A binder at this site on a Flavobacteriaceae protein of the 2'-5' RNA ligase superfamily has two kinds of chemistry to satisfy. One is a helical face where nonpolar side chains lie among charged ones. The other is a neighbouring set of loops and strands rich in basic and aromatic residues. The starting design, a 69-residue minibinder, meets the first with two helices and the second with a long, acidic N-terminal loop.

Target sequence: MFPIKIYSLRIVPLNPIYNEIVALKRMFIETFGNQKFSKSIPHITLATFEMDYGYQEFLLKAFNQLSNMKQFQLEINGFDVFENKTEVLFLKLAENEIINQILQNLKILWIRDLHRKYSSLNIPNLLHMTISNAKGKEMLYKSLDLFQEIDYYRQIQVNKLTLVSRYEGKTWDWEHHINLS

Starting binder: DDDDDDELSEEDRIPYSREDGRFLLAEYRRLLRGATTPEERAAAQEEWFEISVEVVEAAIEERRRRRAQ

Predicted starting complex, target first:
């Protein structure tokens, strides 16, 4: 019997975009203080799931098939907030057909090759790039007011996907890269 | 909303020092002072990003050097 790991499939932006977003996250910290999501590295979460570590070879065999997807550009276009369950300031992403195809293929691979007992594949309702959470709606909307004055429009070149994993309550301790075609 | 907020190792965190953070915020305010047109503001913001990229890259490289020793 192997322990359960938490997995996250993500896009990590290349420089200079990576460092620019780090600077934005540091601006949030200096203005509003350190928050729960303030210090995470820049990334876009595509999917999360839990899986028995003993199935990791099957997981990689299935997910490596995503390498057949083409490299692409993804547009960042300004700031917005989530205000419901968590208050989060984030960068908006434009719709992208290749991301939609990746998510569709992932759902197919999941059902066909990976669906075991009680594991489920979680795909965010809205793909985004978090800057930070905020403590309460006052801080949240003050942060939006500040950041909306920054005209941040970028094209991200996406050449790979990154799969990371951790045990519950622990740091990320493993990663695997899937190079796109 | 679904970001990992669990314990992060130092390598999984952005590099952060109060000195660098204060410097970059002060530079932002200085560069944006007097920018009254959209073109002037955009130029000031792009200059701020150029400075910021260098500061962040230097911080990342310094962390890498300390860990390699």
């Amino acid at each position: 019997m192997f322990p359960i790991k938490i997995y996250s499939l993500r896009i990590v932006p290349l420089n200079p975009i990576y460092n620019e977003i780090v600077a934005l996250k540091r601006m949030f910290i200096e203005t509003f203080g350190n928050q729960k999501f303030s210090k995470s590295i820049p990334h876009i979460t595509l999917a999360t799931f839990e899986m028995d570590y003993g199935y990791q070879e099957f997981l990689l065999k299935a997910f490596n098939q995503l390498s057949n997807m083409k490299q692409f550009q993804l547009e960042i276009n300004g700031f917005d907030v989530f205000e419901n369950k968590t208050e989060v300031l984030f960068l908006k992403l434009a719709e992208n057909e290749i991301i939609n195809q990746i998510l569709q293929n992932l759902k197919i691979l999941w059902i066909r090759d990976l669906h075991r007992k009680y594991s489920s594949l979680n795909i965010p309702n809205l793909l985004h790039m978090t800057i930070s959470n905020a403590k309460g709606k006052e801080m949240l909307y003050k942060s939006l007011d500040l950041f909306q004055e920054i005209d941040y429009y970028r094209q991200i070149q996406v050449n790979k996907l990154t799969l990371v994993s951790r045990y519950e309550g622990k740091t990320w301790d493993w990663e695997h890269h899937i190079n796109l075609s | 909303d679904d970001d990992d907020d669990d314990e992060l190792s130092e390598e999984d965190r952005i590099p952060y020092s109060r000195e660098d953070g204060r410097f970059l915020l002060a530079e932002y305010r200085r560069l944006l002072r007097g920018a009254t047109t959209p073109e002037e503001r955009a130029a000031a913001q792009e200059e701020w990003f150029e400075i910021s990229v260098e500061v962040v890259e230097a911080a990342i490289e310094e962390r890498r050097r300390r860990r390699a020793q």

All structures and outcomes here are computed predictions, and no experiment has tested them. Each mutant is built on and compared with the reference, the best design up to that point, which is initially the starting binder.

D3->M changes a binder loop aspartate that rests against the target's F37 and hydrogen bonds to its H43. Predicted affinity is about level, and the reference stays. The methionine gives up both partners and lies against target T48, so the original contacts appear replaceable.

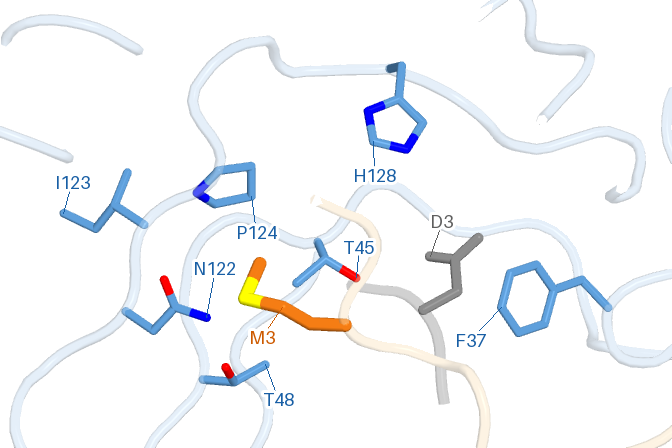
D3->M, with the old side chain in gray, the new one in orange and target residues, including F37, T45 and T48, in blue. The close-ups each come from a single predicted structure, whose polar contacts are dashed; a bond that most other predictions lack is treated as absent in the text.

D3->L + P15->L + R22->L + I60->L puts leucine at four binder positions. D3 meets target F37 and H43, the P15 backbone hydrogen bonds to target R26, and in the helices R22 grazes target E30 and I60 target Y18 and N19. The set is expected to make little difference and is not kept. L3 lies against target F37 and T86, L15 retains the backbone bond, L22 sits against E30, and L60 only brushes N19. Added hydrophobicity alone seems to offer little here.

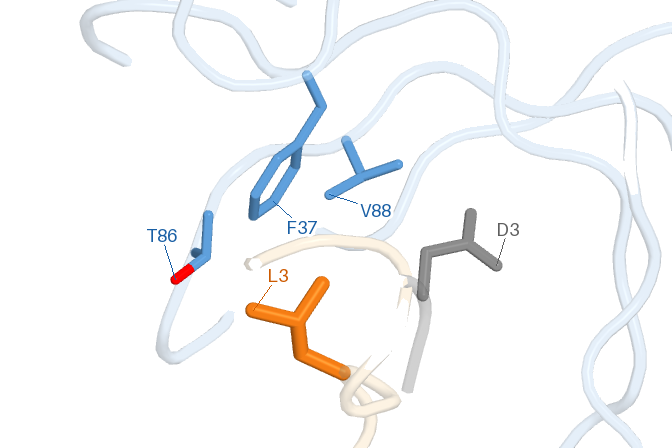
D3->L near target F37, T86 and V88, with the old binder laid onto the new pose.

D5->A + L25->G + Q45->I + E46->Y spans the loop and both helices. Binder D5 touches target K36 and F37, and L25 touches target E30. Q45 hydrogen bonds to the target backbone at E149 and D151, while E46 forms a salt bridge with target R154. Predicted affinity falls sharply. The mutant cannot be placed reliably, so its contacts are unknown. Lost polar pairings and a helix loosened by glycine are plausible causes, but cannot be separated.

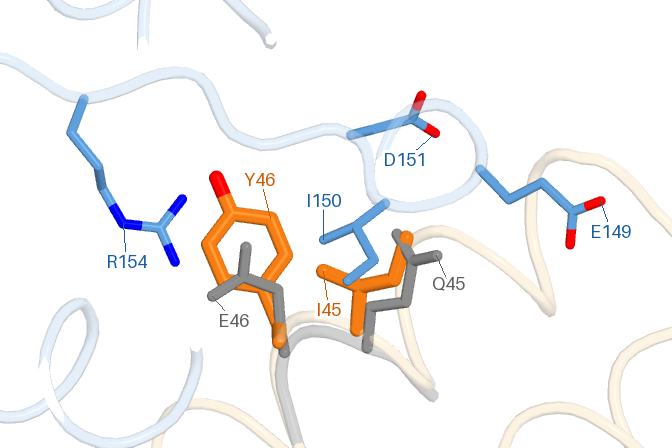
Q45->I + E46->Y laid onto the earlier design's pose, beside target E149, I150, D151 and R154.

P15->W replaces the loop proline whose backbone bonds to target R26. This is expected to hurt. The tryptophan finds no lasting partner, and neighbouring binder Y16 loses its hydrogen bond to target E30 and its contact with target K39. Since a mutant with leucine here is tolerated, the likelier problem is the bulky ring rather than the absence of proline.

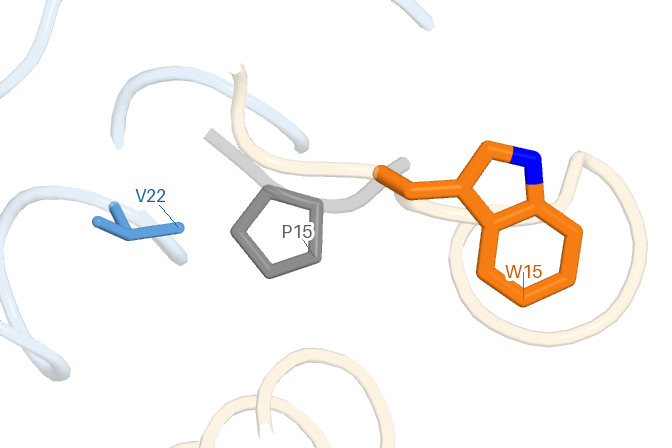
P15->W, shown with target V22.

D20->M, in the first helix, removes an aspartate that forms a salt bridge with target R26. Predicted affinity rises, and this mutant becomes the reference. Methionine lies against R26, whose long side chain offers nonpolar surface as well as charge, and such packing may be worth more than an exposed ion pair. The loop also shifts, which could contribute: binder D5 leaves target K36 and F37 for R10 and W172, and binder P15 loses its bond to R26.

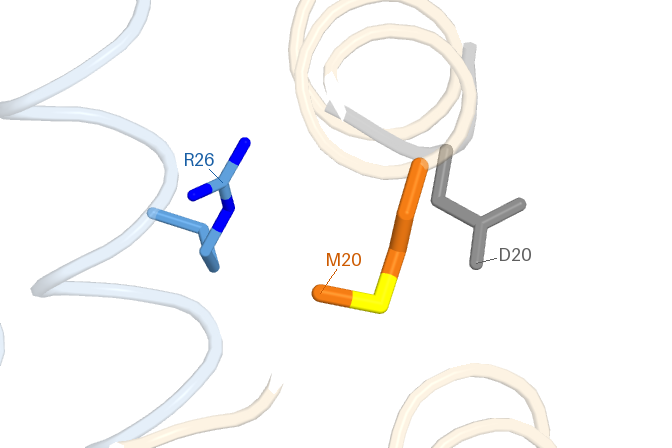
D20->M beside target R26.

D12->E + I14->E + G21->N + F49->Y alters two loop residues that pair with the target backbone, D12 with I41 and I14 with K39. Binder I14 also nestles against target V22, K25 and R26, G21 skims target R26 and E30, and F49 sits among target E20, L24, I150 and Y152. The combination is expected to hurt badly. E12 and E14 largely disengage, whereas N21 meets R26 and E30, and Y49 keeps most of its neighbours and bonds to the target D151 backbone. A charge in isoleucine's nonpolar seat is one likely cause, though no mutation is isolated.

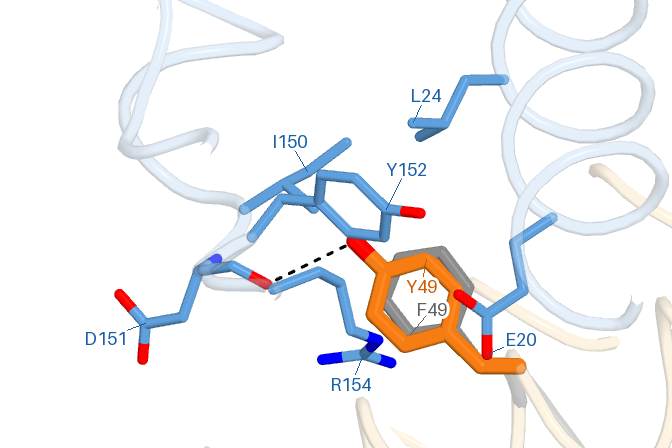
F49->Y among target E20, L24, I150, D151 and Y152.

D3->E + E7->V + D12->Q + I60->W mostly involves loosely engaged residues. In the reference, D3 only grazes target F37, H43 and T45, E7 target K170 and T171, and I60 target Y18 and N19. D12 pairs with the target I41 backbone and touches target W172. The set is expected to help, and all four mutations join M20 in the reference.

E3 forms a salt bridge with target R10, touches H43 and hydrogen bonds to W172. V7 rests on target R166 and pairs with the W172 backbone, Q12 adds a hydrogen bond to R10, and W60 lies against Y18 while bonding to N19. Longer side chains at 3, 12 and 60 probably close gaps, but the credit belongs to the group.

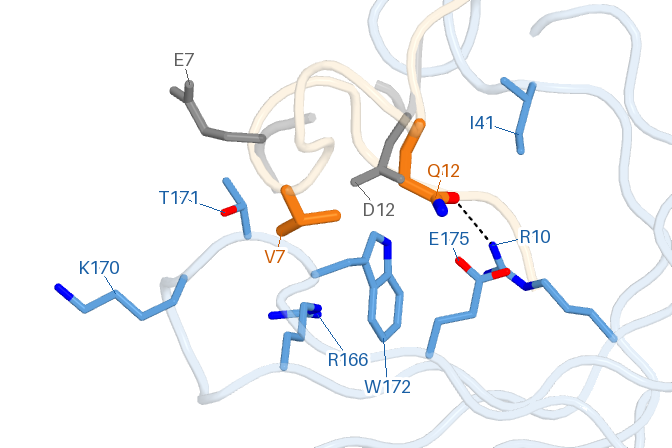
D12->Q + E7->V with target R10, I41, R166 and W172.

D4->N neutralizes a loop residue that touches target F37 and forms a salt bridge with target K36. Predicted affinity hardly moves, so aspartate stays. The asparagine keeps only the F37 contact, suggesting that this ion pair contributes little.

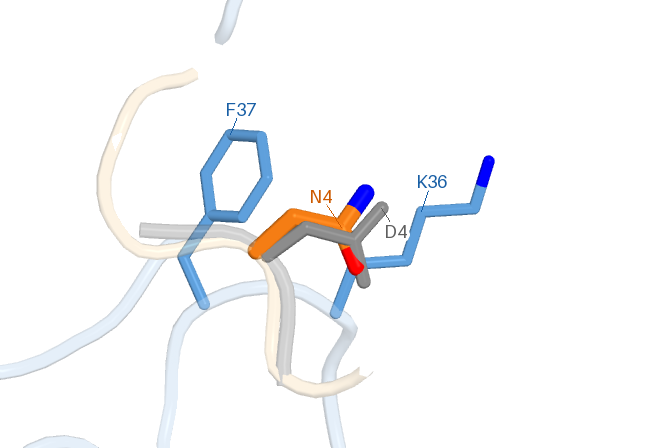
D4->N beside target K36 and F37.

Y28->F takes the hydroxyl off a first-helix ring lying against target M27 and I150. The mutation is expected to be neutral and is left behind. Phenylalanine keeps both partners and adds target E149, although binder Q45 loses part of its hold. The ring apparently supplies the packing without the hydroxyl.

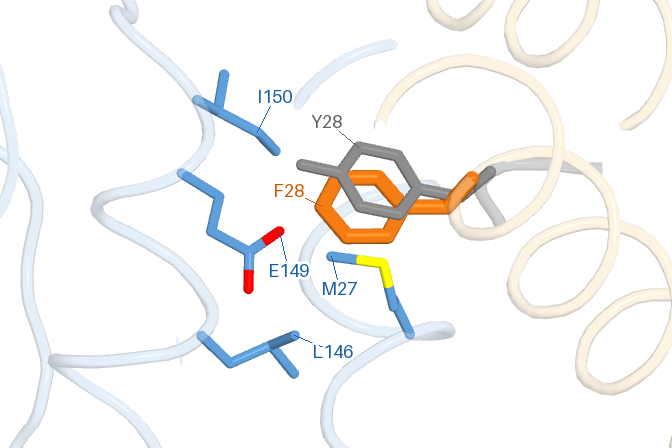
Y28->F with target M27, L146, E149 and I150.

F49->S shrinks the second-helix residue seated among target E20, L24, I150 and Y152. Predicted affinity falls steeply. Serine hydrogen bonds to E20 but no longer reaches the other three. As a single mutation, this is good evidence that covering the nonpolar patch matters and that a small polar group cannot compensate.

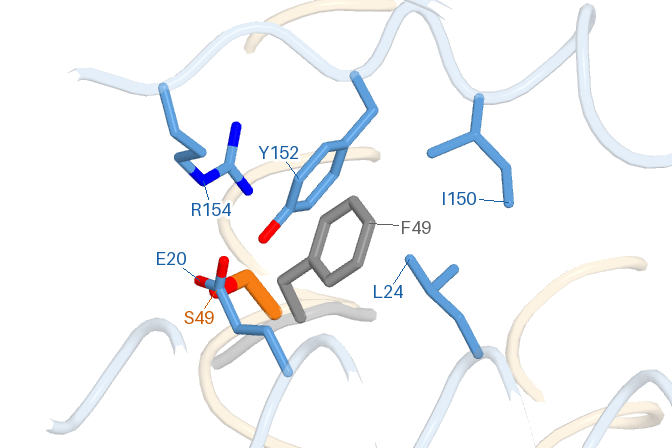
F49->S among target E20, L24, I150 and Y152.

R13->E + L25->F + Q45->G + F49->W enlarges that same ring and changes three other positions. Binder R13 lies near the like charge of target K39, L25 touches target M27 and E30, and Q45 bonds to the target backbone at E149 and D151. This mutant is expected to hurt greatly. E13 gains a salt bridge with K39, F25 meets target M27 and L146, and W49 keeps phenylalanine's partners, but G45 holds nothing. Glycine may cost both contacts and helix stability, and tryptophan may fit less well than its contacts suggest.

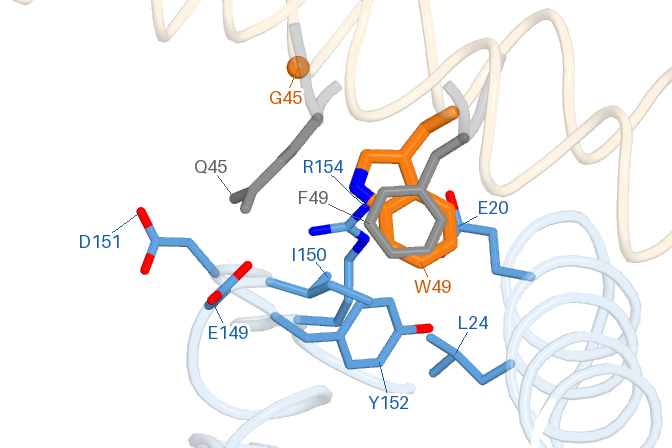
F49->W + Q45->G with target L24, E149, I150, D151 and Y152.

E3->K + R13->M + R22->L + F49->W reverses the charge of the glutamate engaging target R10, H43 and W172. Binder R13 is near target K39, R22 touches target E30, and F49 covers the nonpolar patch. Predicted affinity falls a long way. K3 has no stable partner, M13 lies against K39, L22 just brushes E30, and W49 again retains the patch. Repulsion between K3 and R10 is a reasonable explanation, but tryptophan, shared with the previous mutant, is also suspect.

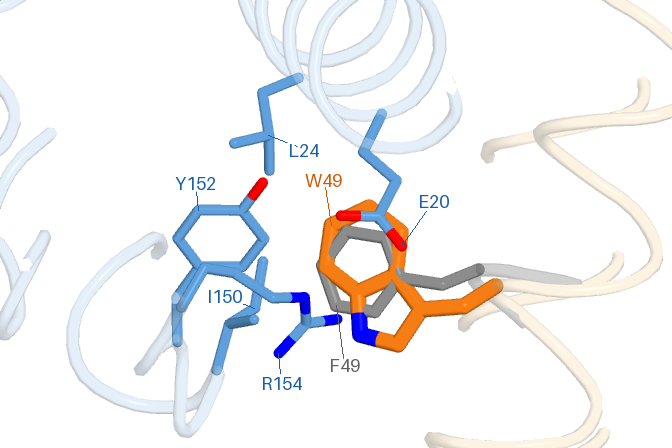
F49->W among target E20, L24, I150 and Y152.

D1->H + D4->Q + V53->N + W60->Y changes both ends of the binder. D1 touches target P124 and H128 and makes a backbone hydrogen bond to target T45, while D4 meets target K36 and F37. In the second helix, V53 rests on target P16, N19 and E20, and W60 engages target Y18 and N19. Predicted affinity falls. H1 and Q4 come away, N53 keeps only N19, with a hydrogen bond, and Y60 touches and bonds to Y18 alone. A looser N-terminus and thinner helix packing could both contribute.

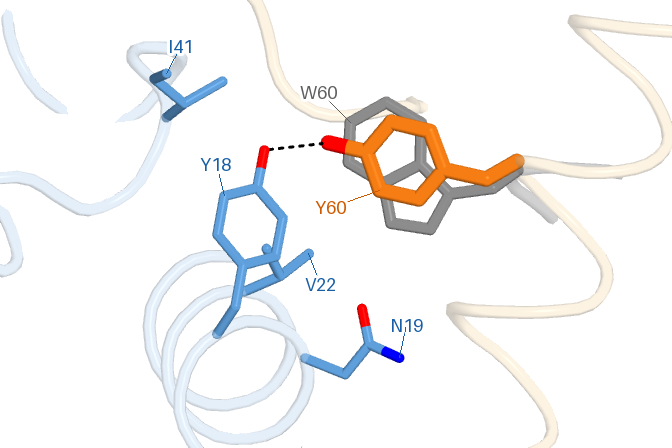
W60->Y near target Y18, N19, V22 and I41.

Y16->D puts an acid in place of a loop ring lying against target R26 and K39. No real change in affinity is predicted, and tyrosine stays. The aspartate forms a salt bridge with R26, which may offset the lost ring packing and the contacts that binder D5 gives up.

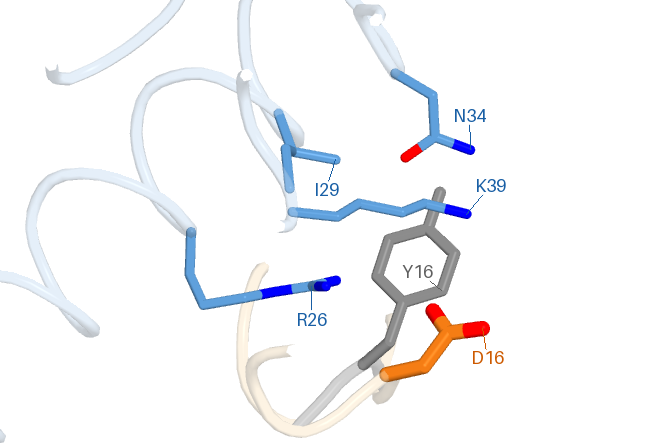
Y16->D with target R26, I29, N34 and K39.

V7->L + G21->D + L25->V + G34->A swaps two aliphatic residues and two glycines. Binder V7 engages target R166 and W172, G21 skims target R26 and E30, L25 touches target M27 and E30, and G34 has no regular partner. Predicted affinity holds about steady, and the reference stands. L7 moves to target G169, V25 keeps both neighbours, and A34 remains unengaged. D21 forms a salt bridge with R26 but sits near E30, so attraction and repulsion may cancel.

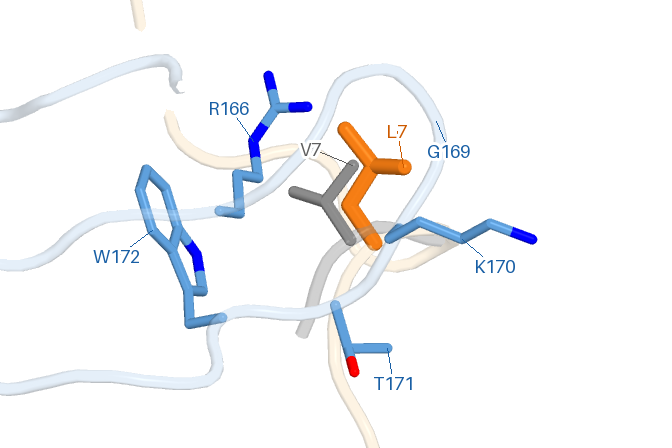
V7->L near target R166, G169 and W172.

The best design overall carries D3->E + E7->V + D12->Q + D20->M + I60->W. Its predicted affinity is far above the starting binder's, and its interface is modelled with confidence.

Final binder: DDEDDDVLSEEQRIPYSREMGRFLLAEYRRLLRGATTPEERAAAQEEWFEISVEVVEAAWEERRRRRAQ

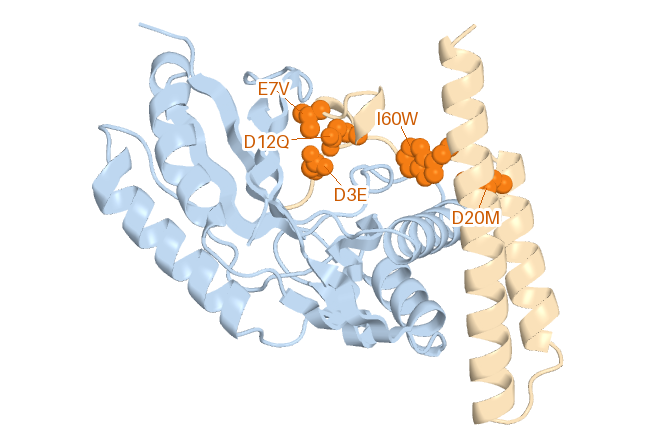
The final complex, with the target in pale blue, the binder in pale orange and side chains that differ from the start as orange spheres.

On the target's helical face, the predictions favor nonpolar cover. The clearest case is phenylalanine at binder position 49, over target L24, I150 and Y152. Serine is costly there, and tyrosine and tryptophan appear only in combinations expected to hurt badly. Methionine at 20 is preferred to aspartate against target R26, and either tyrosine or phenylalanine serves at 28. Grouped mutations give less certain support to isoleucine at 14, glutamine at 45, valine at 53 and tryptophan at 60. Binder W48 and V56 also cover this face but are untested.

Along the binder's loop, the predictions favor glutamate at 3, valine at 7 and glutamine at 12 as a set, engaging target R10, R166 and W172, with backbone pairing to target K39 and I41 preserved. They argue against tryptophan at 15 and, more tentatively, lysine at 3, an acid at 14 and glycine at helical positions 25 and 45. An added salt bridge is not enough in itself, since neither mutant that makes a new one to target R26 raises predicted affinity.